A lone tyrosine stands among the charged and polar side chains of one helix in the target, a phage abortive infection protein from Pasteurellaceae. The site extends along that helix and onto neighboring strands.

Target sequence: MSKREKYKLFNVKDDYLDYLRSKDSHIPKNKSEGKTRPFVGVVIKEGDHKYIAPLSSKIHKTQTDFVIKGLNENKEIEDKATVRFAYMFPIIDEVLIEIDLDKIEQEDYKYGSLLKLEINFINAHKEQIRKKARMTYKNETNNIANFKGKCCNFKLLEDASKQYPNK

Starting minibinder, 87 residues: GMEEVKNFMKASEAVVAAAKSGKITKEQGGRQLHKLINKLYEGDFQQVDSEDDEGLSEAEKKEKKETAELALKAAFSSWYAIADLEQ

Predicted starting complex, target first:
């Protein structure tokens, strides 16, 4: 992904997440049937593999996390969400659904507005995000102790993604 | 830098004022503000905690952080000012 391309928010089809999770239990679930978890992508490319990372409403401040900031009701800077590179995984175009933020905003203004501000913040920090995603990939694939077992198994998931039954 | 943030603040205040007075709709104001926020975030100051920070003094690091925080506050405040309009 070039420095000038913008990150976008995506949903991922449940069948793909379930398939990958059968190979690695670190793969996140969507929140509930009929509702989906937002993902930020493409955070890195490695060879032919594109990676997407979950966006969590919970705050996590580990070295493999990027914290999104905003304002609280008192106009003070507050942590709002986390992009979690430990749980990023390879993606194929057929299972990606781009989130239509304008449609979400029409249905739920505060939620849609928050997502718009969050993606704008993410795109203001593209180099930091790319750097953290690459660091996470490199350290997990090199079997570094604080990454292996804590992150998704990136090489295993790359092989699994290639074998996904794409009908 | 700070100059881009100041320019954003001036332009965004004009958009908010136009929406509040009814000269433009809430939707028109939101679209105009979104364009201003995107332009604000394409500037070099938006690369907070980049490798380029290695050559900066402590005073320069502080100024860069304060500029980024002001940009964040300005973008969120102006966006919510439009969002809270009853139109």
């Amino acid at each position: 992904m070039s420095k000038r391309e913008k990150y976008k928010l995506f949903n991922v089809k449940d069948d793909y997440l379930d398939y990958l999770r059968s190979k690695d239990s670190h793969i996140p679930k969507n929140k509930s049937e009929g509702k989906t978890r937002p993902f930020v992508g493409v955070v890195i490319k490695e060879g032919d593999h594109k990676y997407i990372a979950p966006l969590s409403s919970k705050i996590h401040k580990t070295q493999t996390d990027f914290v999104i900031k905003g304002l609280n009701e008192n106009k003070e800077i507050e942590d709002k969400a986390t992009v979690r590179f430990a749980y990023m995984f390879p993606i194929i175009d057929e299972v990606l659904i781009e989130i239509d933020l304008d449609k979400i905003e029409q249905e739920d203004y505060k939620y849609g507005s928050l997502l718009k501000l969050e993606i704008n913040f993410i795109n203001a920090h593209k180099e930091q995000i790319r750097k953290k995603a690459r660091m996470t990939y490199k350290n997990e694939t090199n079997n570094i102790a604080n990454f292996k077992g804590k992150c998704c198994n990136f090489k295993l998931l790359e092989d699994a993604s290639k074998q996904y039954p794409n009908k | 830098g700070m100059e881009e943030v100041k320019n954003f603040m001036k332009a965004s205040e004009a958009v908010v004022a136009a929406a509040k007075s009814g000269k433009i709709t809430k939707e028109q104001g939101g679209r105009q503000l979104h364009k201003l926020i995107n332009k604000l975030y394409e500037g070099d100051f938006q690369q907070v905690d980049s490798e380029d920070d290695e050559g900066l003094s402590e005073a320069e690091k502080k100024e860069k952080k304060e500029t980024a925080e002001l940009a964040l506050k300005a973008a969120f405040s102006s966006w919510y000012a439009i969002a809270d309009l009853e139109q």

Initially, the binder's helix 2 met target N120 and A124, the following loop reached H125, and helix 3 lay against both the target's strands and its helix, as far as that tyrosine, Y109. All structures here were modeled, so every effect on binding is a prediction rather than a measurement.

## Trial 1: D49A

Binder D49, in the loop, only grazed target Q128. D49A left the binder's predicted potency about the same. Alanine found no lasting partner, suggesting that this side chain contributed little. The starting design remained the running best.

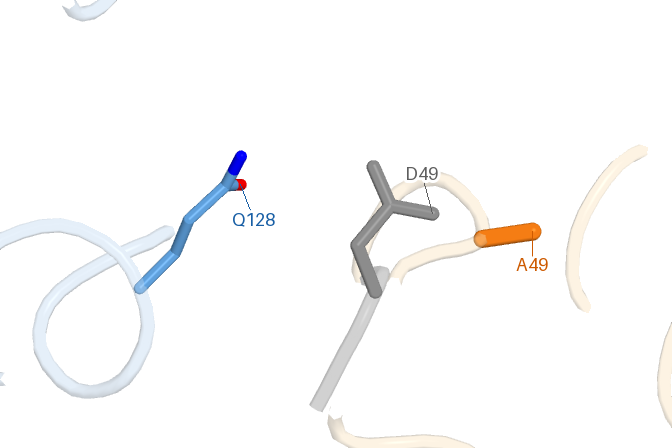
D49A, with the old side chain gray, the new one orange and target Q128 blue. In every panel, a dashed line is a polar contact in that particular model; the discussion ignores those that don't recur across predictions.

## Trial 2: L72M

Binder L72, on helix 3, nestled among target K69, G70, I77 and F121. Taken on its own, L72M appeared to disfavor modeled binding and was dropped. No reliable complex emerged; perhaps flexible methionine fitted between strand and helix less well than branched leucine.

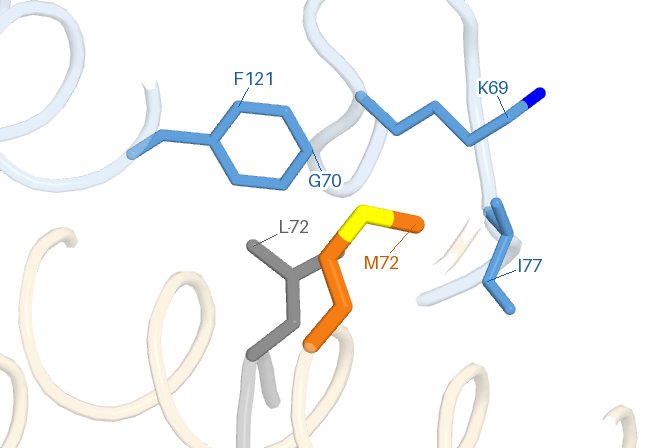
L72M with target K69, G70, I77 and F121.

## Trial 3: F76W

Binder F76, one turn along, rested against target G70, L71 and L117. Under F76W, predicted binding was better, and this became the running best. Tryptophan kept those partners and added target K80 and L114, its larger ring probably covering more of this largely nonpolar patch.

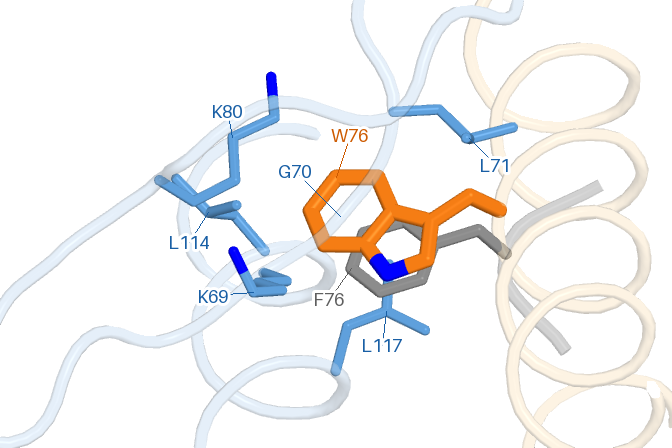
F76W with target G70, L71, K80, L114 and L117.

## Trial 4: Y80D

Binder Y80, on helix 3, lay along target L71, N72 and E73 and hydrogen-bonded to the L71 backbone. Y80D rendered the binder less potent in the model and was discarded. Its placement was uncertain, but aspartate presumably sacrificed the ring's packing and brought negative charge near target E73.

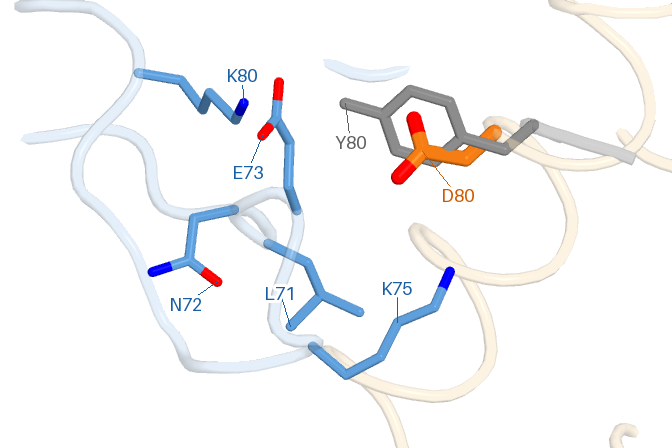
Y80D with target L71, N72 and E73.

## Trial 5: E27L

Binder E27, on helix 2, had no stable partner on the target. By itself, E27L appeared to favor predicted binding greatly, and it joined F76W in the running best. Leucine leaned on target E105 and Q106, while binder R31 gained a salt bridge to E105 and a hydrogen bond to the D102 backbone. Removing a carboxylate beside these acidic residues probably helped the arginine engage them.

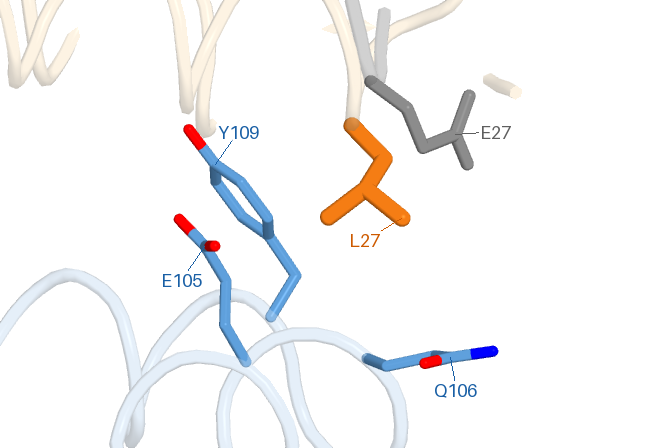
E27L with target E105, Q106 and Y109.

## Trial 6: D52N and L72Q

Binder D52, in the loop, made no consistent contact, whereas L72 touched target K69, G70 and F121. Under D52N and L72Q, computed binding was far worse, and neither was kept. The complex could not be modeled reliably. I suspected the polar amide in leucine's nonpolar seat, though the two effects were not separated.

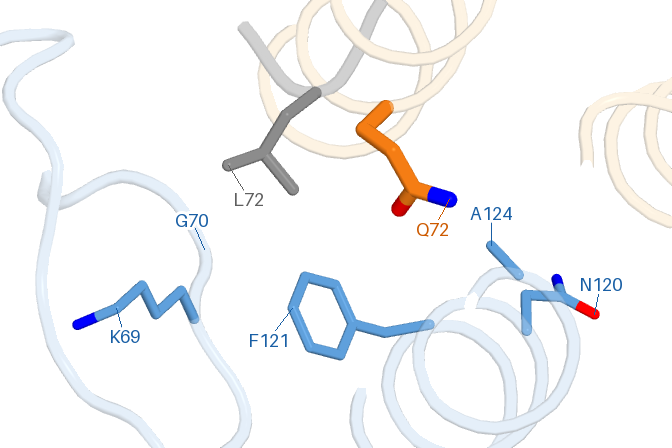
L72Q with target K69, G70 and F121.

## Trial 7: L27F

Binder L27 sat against target E105 and Q106. L27F was predicted to render the binder much less potent, so leucine stayed. Phenylalanine also reached target D102, but binder R31 traded its E105 salt bridge for one with D102 and lost its backbone hydrogen bond. The ring may have crowded the arginine.

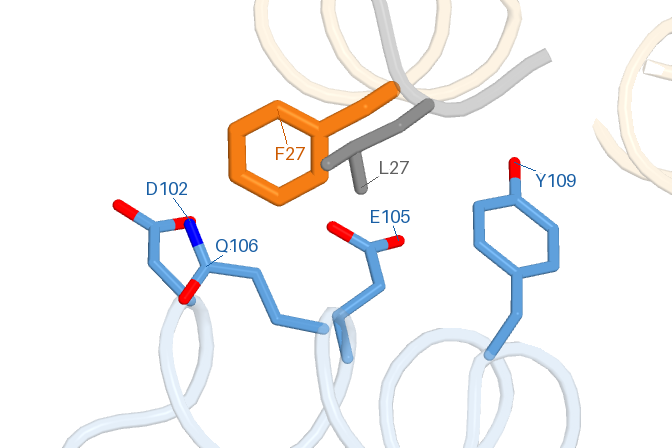
L27F with target D102, E105 and Q106.

## Trial 8: K26T and I37T

On helix 2, binder K26 touched target Y109, and binder I37 touched N120. Taken together, K26T and I37T appeared to disfavor modeled binding strongly and were dropped. T37 still met N120, but T26 let go of Y109, and binder R31 lost its E105 salt bridge. Either shortened side chain could have been responsible.

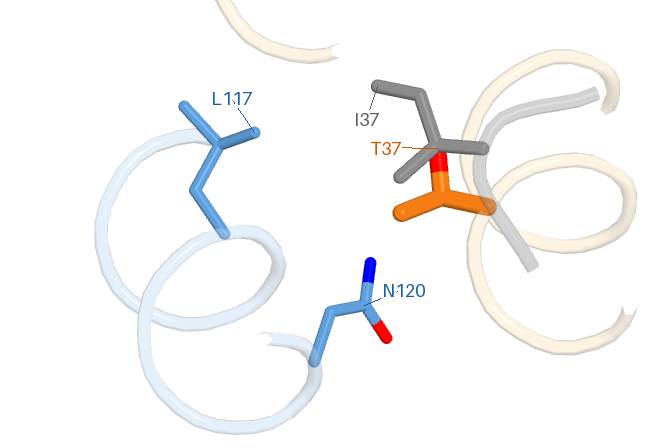
I37T with target L117 and N120.

## Trial 9: L27N

L27N put a similarly sized polar group where the binder's leucine met target E105 and Q106. Under this mutation, predicted binding was far worse, and leucine was retained. Asparagine merely brushed target Q106 and Y109, and binder R31 lost its hold on D102 and E105. Size alone, it seemed, was not enough.

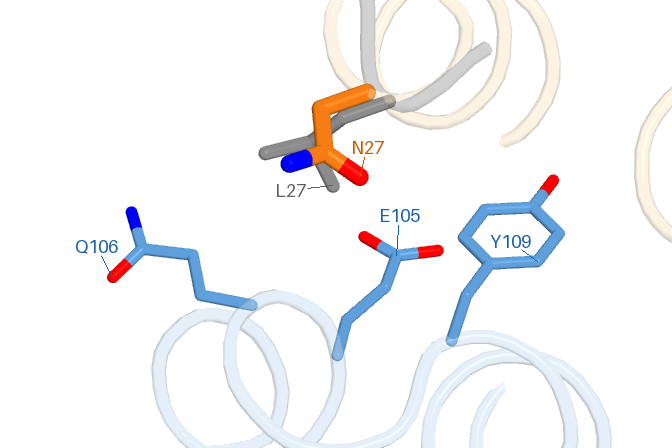
L27N with target E105, Q106 and Y109.

## Trial 10: Q47I

Binder Q47, in the loop, touched and hydrogen-bonded to target H125. Q47I made the binder neither clearly more nor less potent in the model, and was not adopted. Isoleucine reached target K69 and bonded to H125 through its backbone, probably an even exchange.

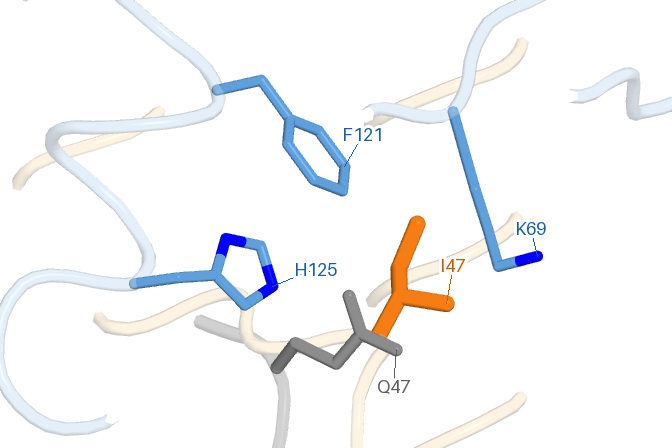
Q47I with target K69, F121 and H125.

## Trial 11: K26D

Binder K26 lay against target Y109. Taken alone, K26D appeared to disfavor computed binding heavily, so lysine stayed. Aspartate scarcely reached the ring, although binder E86 now did. Lysine's long aliphatic stem, its positive charge or both probably suited this end of the site.

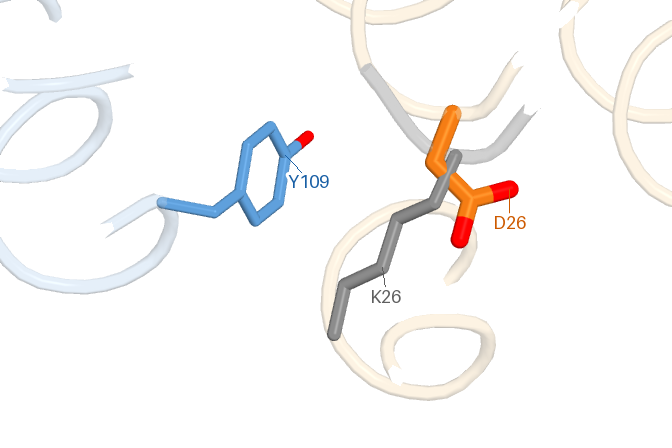
K26D with target Y109.

## Trial 12: I37H

Binder I37 abutted target N120. Under I37H, modeled binding was far worse, and the mutation was discarded. Histidine gained a hydrogen bond to N120, but binder N38 lost its own. With that trade apparently gaining nothing, the loss of isoleucine's nonpolar shape may have been the cost.

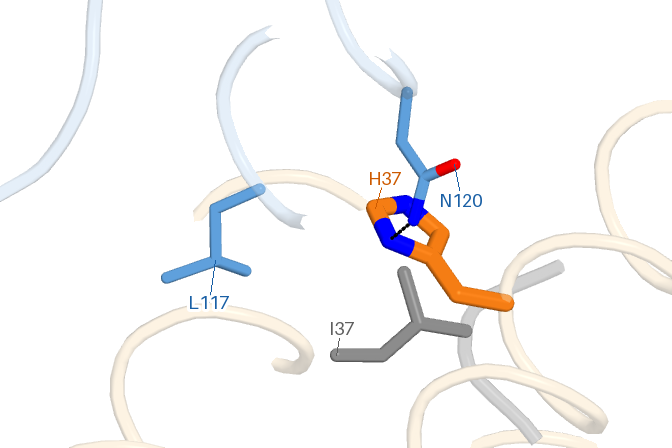
I37H with target L117 and N120.

## Trial 13: S50D

Binder S50, in the loop, only skimmed target K131. S50D left predicted potency essentially unchanged and was not kept. Aspartate made no persistent contact, and a new salt bridge from binder D52 to target K131, perhaps too exposed to matter, brought no evident benefit.

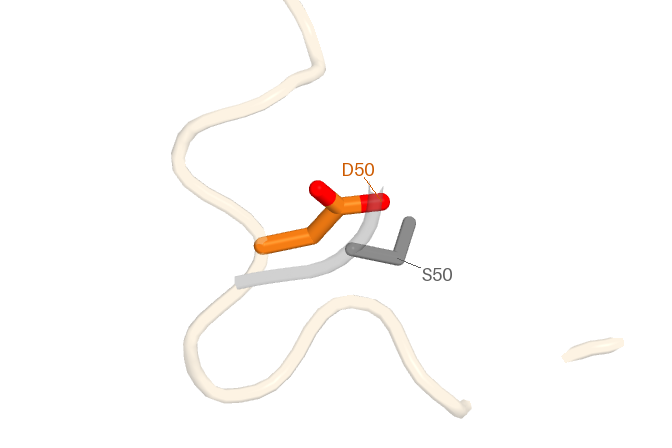
S50D, with the old binder laid onto the new pose.

## Trial 14: Q46M and S77T

Binder Q46, in the loop, made glancing contact with target A124, as did S77, on helix 3, with target L71 and K75. Together, Q46M and S77T appeared to favor predicted binding, and both entered the running best. Methionine settled onto A124, its backbone hydrogen-bonding to target H125, while threonine pressed against K75. Either firmer contact, or both, could explain the gain.

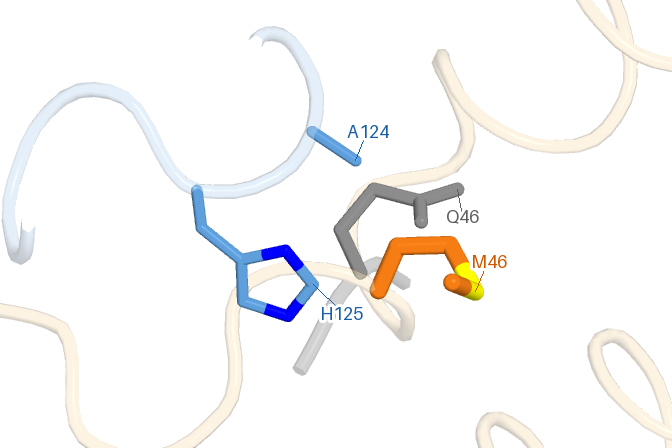
Q46M with target A124 and H125.

## Trial 15: D44G and A71G

Neither binder D44, in the loop, nor A71, on helix 3, consistently touched the target. Under D44G and A71G, computed binding was about the same, and the running best stood. The glycines found no partners either. Binder V48 gained contacts while R31, E42 and M46 lost some, possibly cancelling out.

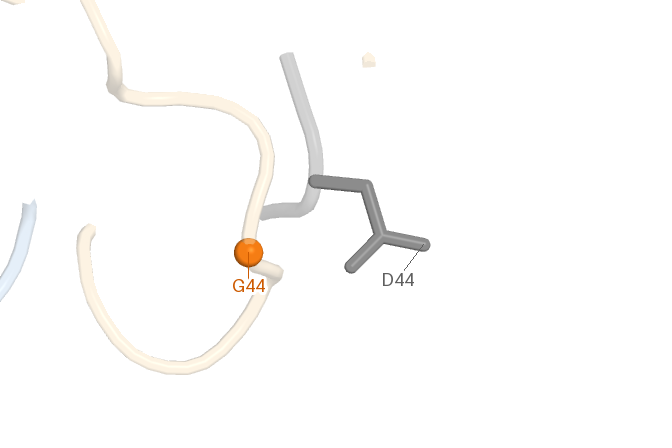
D44G, with no target residue near enough to draw.

## What the predictions favor

The best design carried E27L, Q46M, F76W and S77T. It had a confidently modeled interface and was predicted to bind far better than the start.

Final sequence: GMEEVKNFMKASEAVVAAAKSGKITKLQGGRQLHKLINKLYEGDFMQVDSEDDEGLSEAEKKEKKETAELALKAAWTSWYAIADLEQ

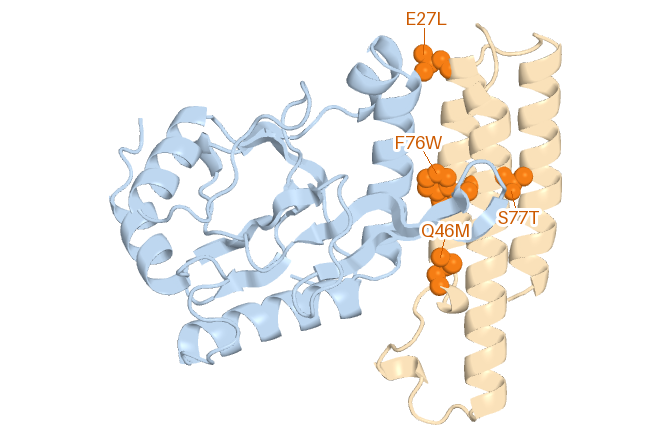
The final complex, with the target pale blue, the binder pale orange and the mutated side chains as orange spheres.

On binder helix 3, the predictions favor a nonpolar, aromatic face: leucine at 72 against target F121, tryptophan at 76 spanning target L71, L114 and L117, and tyrosine at 80 along the strand. On helix 2, they favor lysine at 26 against target Y109, isoleucine at 37, and leucine at 27, which seemed to let binder R31 engage target D102 and E105. Methionine at 46 and threonine at 77 are favored as a pair, while the other loop positions tested were tolerant.

The models argue against aspartate at binder positions 26 and 80, acidic, polar or aromatic side chains at 27, histidine at 37, and even the conservative replacement of leucine by methionine at 72.